# A minibinder for an archaeal nucleoside-diphosphate kinase

The target was a nucleoside-diphosphate kinase from an unclassified member of Candidatus Micrarchaeota. Its binding site spanned strands, loops and a helical stretch near the C-terminus, mixing basic side chains with nonpolar ones.

Target sequence: MEALVLSQKPAREERTLLFFKPDLAESGREPEAEKDLLKRLKALGLRVVKKAKAKPSRKTIEEHYAEHVGKLFYPELVNSVSEHEIALFVVEGTDAVKKCRKMMGATDPAKAAPNSFRARWATDKTRNAIHGSASVEDAERELRIWAPYLLGKRK

Starting minibinder, 63 residues: SLSPAELIEEYMDILRRMIERASSPEQREDLRDALMLLEILRNSGTADEELIAYARDVIEEYQ

Backbone model:
Amino acid sequence: MEALVLSQKPAREERTLLFFKPDLAESGREPEAEKDLLKRLKALGLRVVKKAKAKPSRKTIEEHYAEHVGKLFYPELVNSVSEHEIALFVVEGTDAVKKCRKMMGATDPAKAAPNSFRARWATDKTRNAIHGSASVEDAERELRIWAPYLLGKRK
Amino acid sequence: SLSPAELIEEYMDILRRMIERASSPEQREDLRDALMLLEILRNSGTADEELIAYARDVIEEYQ
Repeated sequence: MEALVLSQKPAREERTLLFFKPDLAESGREPEAEKDLLKRLKALGLRVVKKAKAKPSRKTIEEHYAEHVGKLFYPELVNSVSEHEIALFVVEGTDAVKKCRKMMGATDPAKAAPNSFRARWATDKTRNAIHGSASVEDAERELRIWAPYLLGKRK
Repeated sequence: SLSPAELIEEYMDILRRMIERASSPEQREDLRDALMLLEILRNSGTADEELIAYARDVIEEYQ
């Protein structure tokens, strides 16, 4: 059977945004956690196409979590990440969003699968180590929001 | 005149060709970062003038 001829334009790679939250990034264990993350991503056929450190503004975090405006936990959520140094990763590959979400495990590490990233690295459901985009639509929005922090070190 | 979406596609095509002939790892990385940025804008359906200008500046730097 002949292979399907692709269009003139290259197929888009699926991308997702991951970042280590301050509870992990400031833990002193970030290098070990990054090594583990990269190993897990490689095993899933995924690759990190951009890594950056960022100290996001409050405005950026408010935009990132905009769906939670008005909820009781929102100010604490925004404060927990704003103006703290974090590690950003842009991850590419087939089904990257779904694969990363499964690899990360449930938000509450006590309920996360035993071999998940959160089972190993998270403290509790508030300090749950890592963010990963929840859907392809969320990934596209989040990558746009965080793009200024993903630019190369130019000058 | 080109729409923002058309301009993004034109710059992406230029960047792909420049990446193929890039002379150094630093140049190639800068060009790939700019291409990734434009792909993000295209996929999100947004026209961000500052980010498009950033990509244009990268193109002009390495032409």

Every structure and binding outcome described here was computed rather than measured.

At the outset, the binder's second helix laid L37 against target L151 and I40 against target L143 and R144. Along the same helix, D30, D33 and E39 formed salt bridges with target R154, K50 and R15, respectively, while the third helix met the target's C-terminal loop. Each design below made several swaps in the parent, meaning the best binder up to that point.

1. D30W, R42Y, V58R and E61Q were made together. Binder D30 and E61 had formed salt bridges with target R154, V58 had rested against it, and R42 had sat near target R12. In predicted binding, the design was a step backward from the parent. It could not be placed reliably on the target, plausibly because R154 lost two acidic partners and faced a new positive charge.

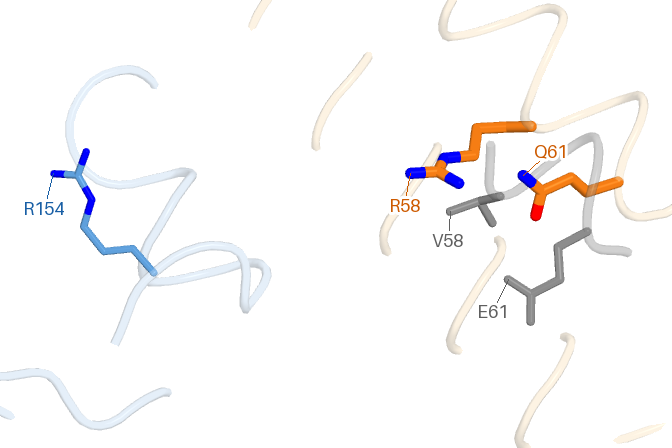
E61Q and V58R beside target R154, with old side chains in gray, new ones in orange and target residues in blue. Each close-up shows one of several predicted models, with close polar atoms joined by dashes; some don't hold up in repeat predictions, and the text doesn't count them.

2. E9Y changed a first-helix residue with no lasting target contact, while N43Q lengthened a second-helix amide that hydrogen-bonded to target R12 and touched target E140. Modelled binding was impaired. No dependable bound arrangement emerged. The longer amide may have missed its hydrogen bond, although the two swaps were not tested apart.

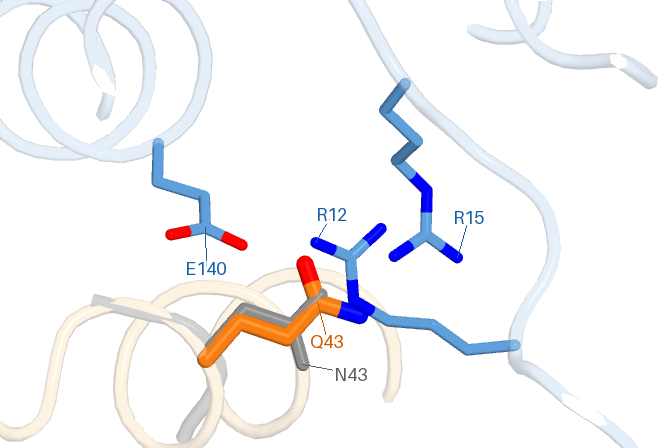
N43Q with target R12, R15 and E140.

3. D30E, R42D and N43R altered the second helix, and L51N the third. Binder D30 had paired with target R154, R42 and N43 had adjoined target R12, and L51 had grazed target A147. If tested, this design was expected to come out ahead, and it became the parent. R43 hydrogen-bonded to the backbone of target E13 and lay against target R12 and E140, while the other new residues made no steady contact. That bond, with the removal of positive charge at position 42, may have outweighed repulsion between R43 and target R12 and R15.

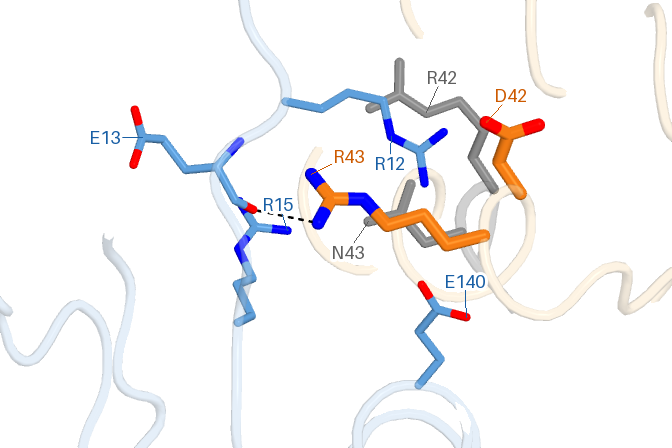
N43R and R42D with target R12, E13, R15 and E140.

4. E39P, T46A, V58A and E61Y were combined. Binder E39 and E61 had bridged to target R15 and R154, the loop residue T46 had touched target R144, and V58 had no stable partner in this parent. In computed binding, this was a large step backward. No clear complex formed in the model. Both salt bridges were forfeited, and proline, which lacks a backbone NH, probably disturbed the second helix.

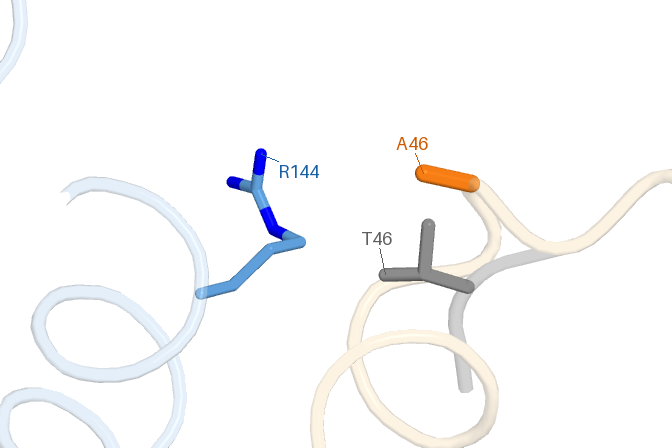
T46A near target R144, with the variant laid onto the parent's pose.

5. R43Q replaced the arginine bonded to the backbone of target E13, and E61D shortened the acid paired with target R154. Predicted binding was severely impaired. D61 kept the salt bridge, and Q43 still touched target R12 and E140 but made no bond to E13. This suggested that arginine's reach and hydrogen bonding mattered, without ruling out a cost from the shorter acid.

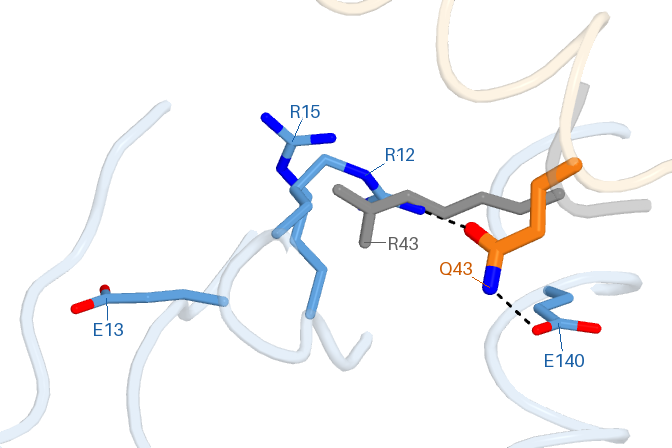
R43Q with target R12, E13, R15 and E140.

6. I40V trimmed the side chain seated on target L143 and R144, and R43A removed the one reaching target E13. The design was expected to fall far behind the parent in a test. Its position on the target was uncertain, but shrinking residues on neighboring helical turns probably sacrificed both nonpolar packing and a hydrogen bond.

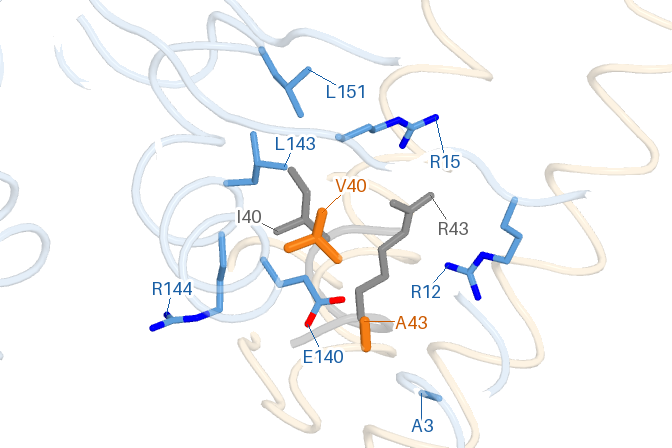
R43A and I40V with target residues including R12, E140, L143 and R144.

7. I40L moved the branch point of the residue against target L143 and R144, while E61A removed an acid paired with target R154. In modelled binding, the pair was a major setback. No trustworthy placement was found, so a poorer fit of leucine could not be distinguished from loss of the salt bridge.

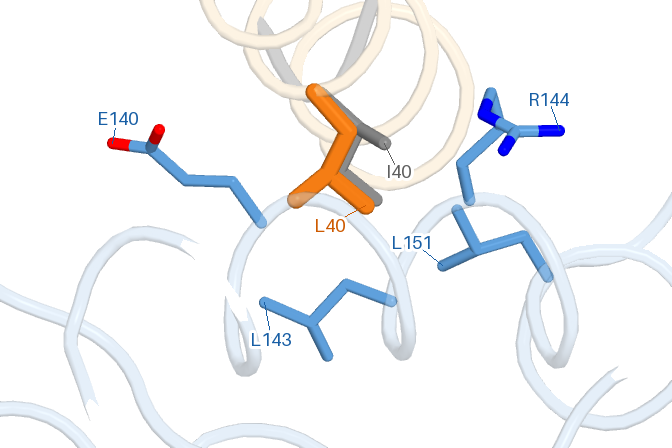
I40L overlaid on the parent's pose, with target E140, L143, R144 and L151.

8. E9A and Y54T came next. Binder E9 had no regular partner, whereas Y54, on the third helix, had lain against target G152 and K153 and hydrogen-bonded to the G152 backbone. Computed binding was greatly weakened. The model settled on no definite complex; threonine was probably too short to replace the aromatic ring along this loop.

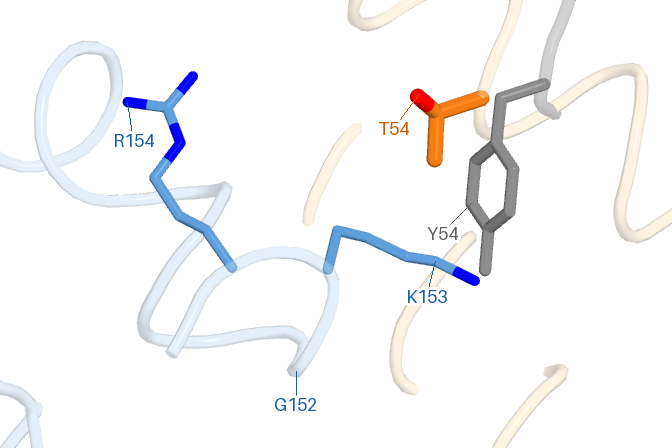
Y54T with target G152, K153 and R154.

9. E29Q neutralized a second-helix acid paired with target K50, and L37K put a charge where leucine had touched target L151. If tested, the design was expected to trail the parent. Q29 only brushed K50. K37 still lay on L151 and hydrogen-bonded to its backbone, but binder Y54 lost its bond to target G152. The new bond apparently did not repay these losses and the added positive charge near a basic surface.

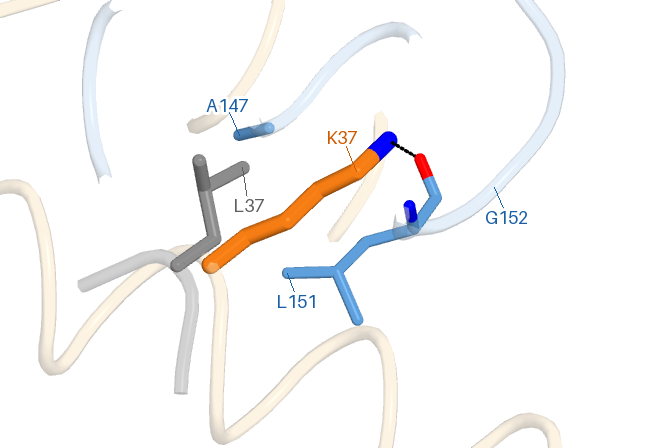
L37K with target A147, L151 and G152.

10. T46S removed a methyl group from the loop residue touching target R144, and N51A changed a third-helix position without steady contact. In predicted binding, this was an improvement, and both swaps were carried forward. S46 added a hydrogen bond to R144, and binder D33 settled against target K50, although the E29 salt bridge and Y54 hydrogen bond lapsed. The new bond may have helped, as may alanine's preference for helices.

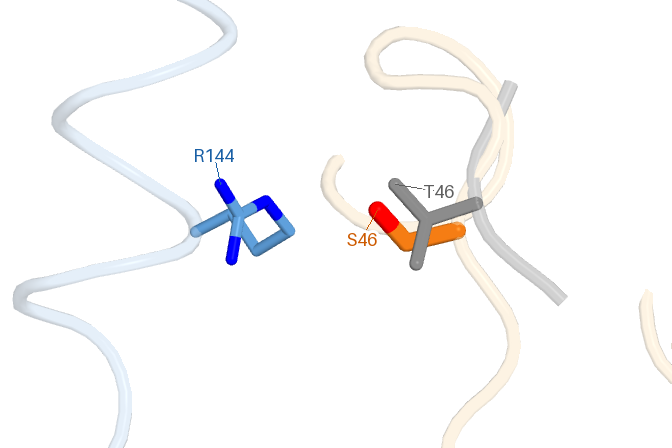
T46S beside target R144.

11. L37V and S44A reduced two second-helix residues that had rested on target L151 and R144, respectively. Modelled binding was sharply impaired. Both new residues kept those contacts, but the binder shifted: its D33 and M36 left target L151, and M36 also left target V49, while Y54 gained contacts with target L151 and G152. The cost may have lain in how this particular parent was reseated, rather than in either side chain itself.

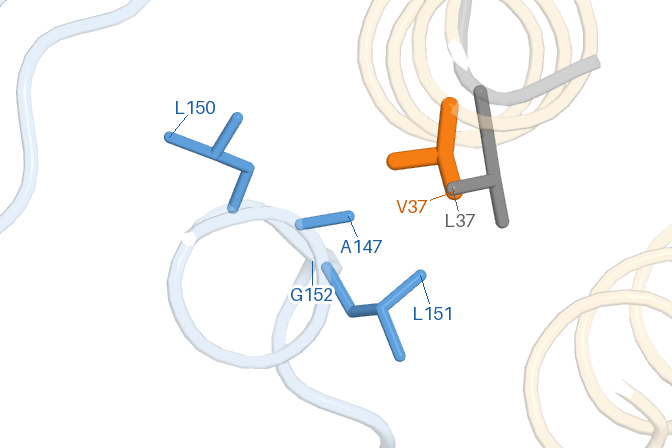
L37V with target A147, L150, L151 and G152.

12. S44A was paired with A53N. Binder S44 had touched target R144, while A53, in the third helix, had no persistent contact. The design was predicted to come out far behind the parent. Its bound geometry was unresolved, so contacts offered no explanation, though asparagine may have destabilized the helix.

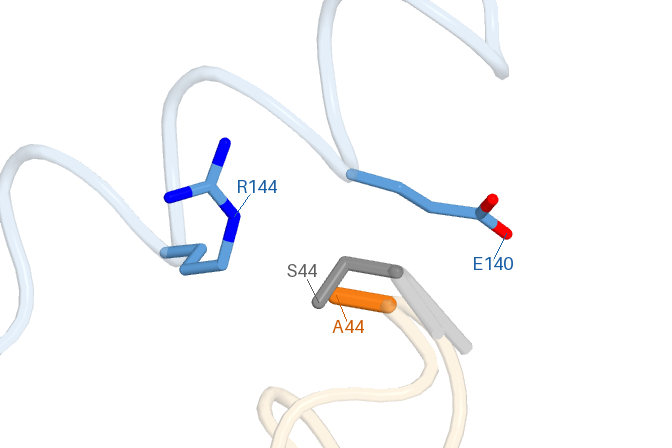
S44A with target E140 and R144.

13. M36H replaced a second-helix methionine spanning target V49, K50 and L151, and Y54T replaced the ring against target G152 and R154. In computed binding, the design lost a great deal of ground. It found no reliable seat. Polar, rigid histidine probably suited the largely nonpolar patch poorly, and threonine offered the loop much less surface.

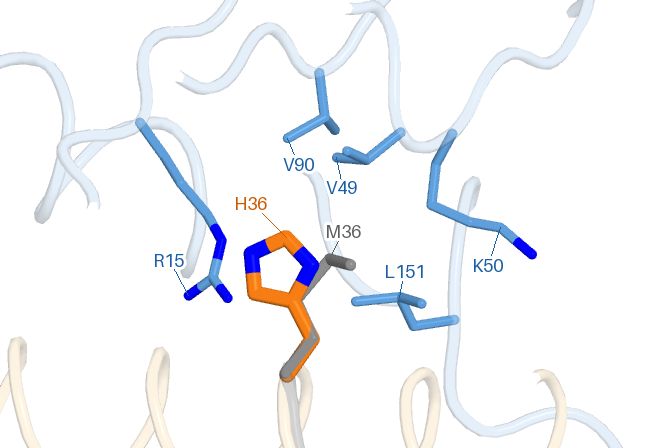
M36H laid onto the parent's pose, with target R15, V49, K50, V90 and L151.

14. L37Q made the residue on target L151 polar, and S46D put an acid where serine had hydrogen-bonded to target R144. Binding was predicted to be heavily impaired. No convincing complex resulted. As with lysine at position 37, a polar group may have been a poor neighbor for L151, and any attraction between D46 and R144 evidently did not compensate.

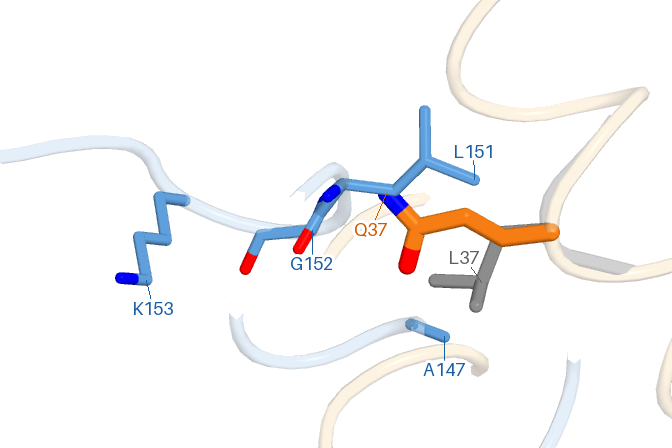
L37Q overlaid on the parent's pose, with target A147, L151, G152 and K153.

15. R43Q was combined with V58Y. Binder R43 had bonded to the backbone of target E13, and V58 had leaned on target R154. In a test, the design was expected to lag far behind the parent. Its placement remained doubtful. Tyrosine may have crowded R154, but the result also fitted the earlier losses in designs carrying Q43.

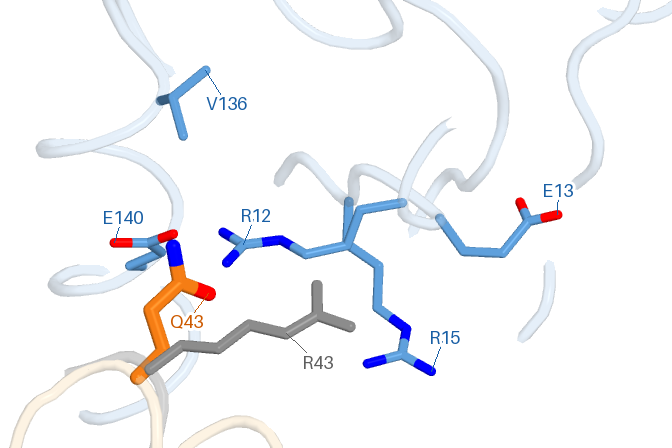
R43Q laid onto the parent's pose, with target residues including R12, E13, R15 and E140.

16. I40Y enlarged the residue on target L143 and R144, and E61D shortened the partner of target R154. In modelled binding, this was a long step backward. No firm pose was obtained. Since D61 had kept its salt bridge in design 5, crowding by tyrosine was a plausible cause, although that earlier design had also fared badly.

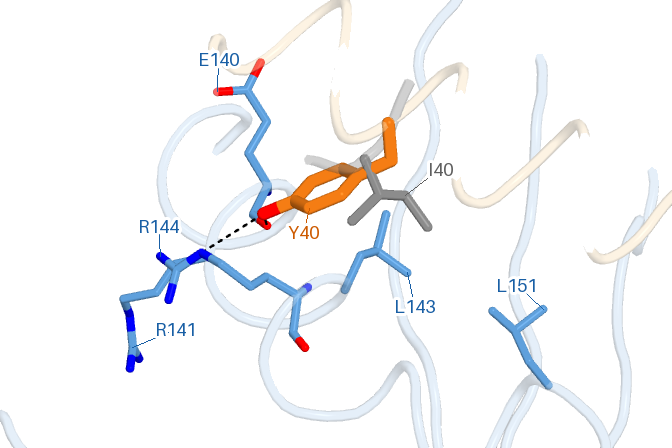
I40Y with target residues including E140, L143, R144 and L151.

17. M36L changed the residue spanning target V49, K50 and L151, and L41Y changed a second-helix leucine with no steady contact. Predicted binding was improved, and the design became the parent. The binder shifted, with L36 against target R15 and K50 and Y41 against target R144 and A147. Binder L37 gained target A147 and Y54 gained target L151, while S46 released R144 and D33 left L151. The ring probably supplied useful new packing, though neither swap was tested alone.

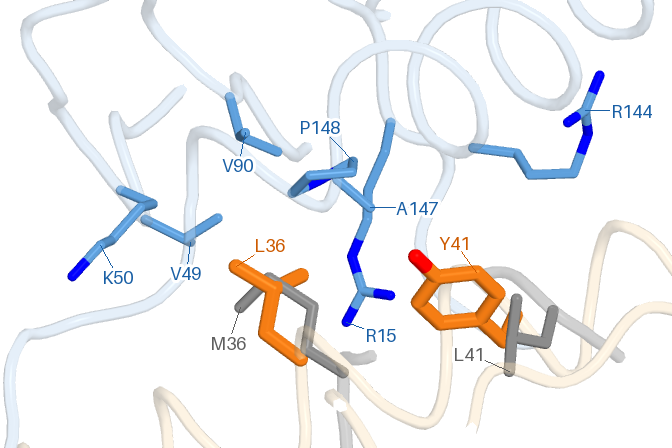
M36L and L41Y with target residues including R15, K50, R144 and A147.

18. M12I altered a first-helix residue without regular target contact, and L37V shortened the leucine on target A147 and L151. The design was expected to outperform the parent if tested, and both swaps were kept. V37 met target L150 and L151, and binder L36 now reached target V90. The contrast with design 11 suggested that valine's value depended on its surroundings, which now included L36 and Y41; I12 may also have contributed indirectly.

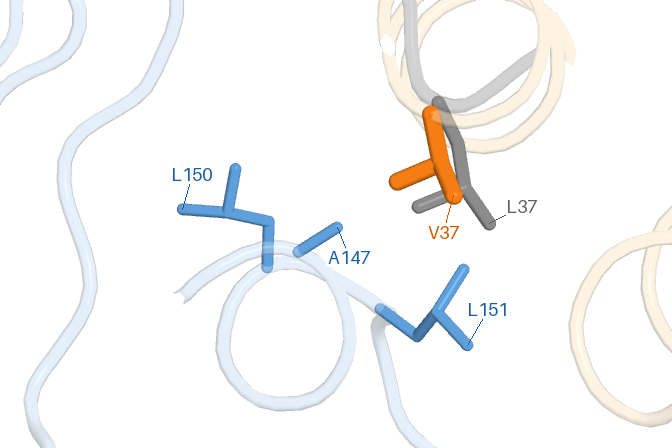
L37V with target A147, L150 and L151.

19. I19V trimmed a first-helix residue with no lasting contact, and S44A removed the hydroxyl from a residue against target R144. In computed binding, this was neither a gain nor a loss, and the parent was retained. A44 still touched R144. The hydroxyl thus appeared dispensable here, which cautioned against blaming S44A alone for designs 11 and 12.

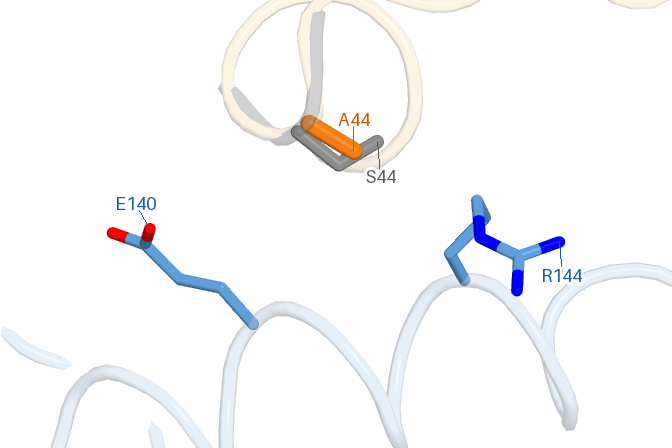
S44A beside target E140 and R144.

The best binder overall was design 18, which carried M12I, D30E, M36L, L37V, L41Y, R42D, N43R, T46S and L51A relative to the start. Its predicted binding was far better than the starting design's, and its interface was modelled with confidence.

Final sequence: SLSPAELIEEYIDILRRMIERASSPEQREELRDALLVLEIYDRSGSADEEAIAYARDVIEEYQ

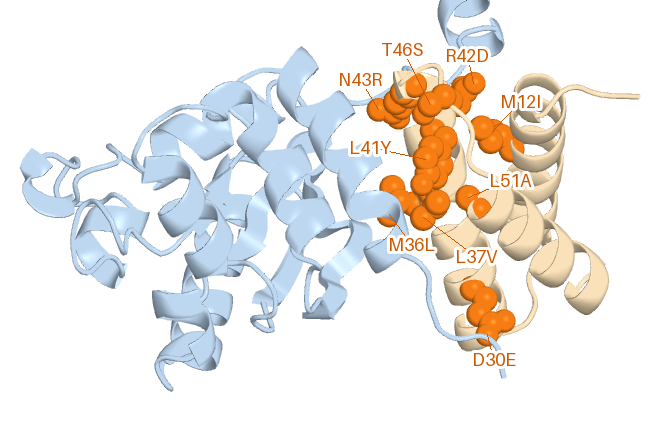
The final complex, with the target in pale blue, the binder in pale orange and side chains that differ from the start as orange spheres.

The predictions favored a second helix with a compact aliphatic center: L36 on target R15, K50 and V90, V37 on target L150 and L151, and I40 on target L143 and R144. Beside these, aromatic Y41 covered target R144 and A147, and a small residue at position 44, serine or alanine in the final setting, also met R144. Two long binder side chains hydrogen-bonded to the target's backbone, R43 to E13 and Y54 to G152. Acids answered the surrounding positive charges, with D33 paired to target K50, E39 to target R15, and E30 and E61 to target R154, against which binder V58 also rested.

The predictions disfavored designs with polar residues at binder positions 36 or 37, proline at 39, substitutes for I40, V58 or E61, or shorter replacements for R43 or Y54. Because swaps always came in groups, these were trends rather than isolated effects. The favored binder combined a closely fitted nonpolar center, backbone hydrogen bonds on either side and an acidic rim.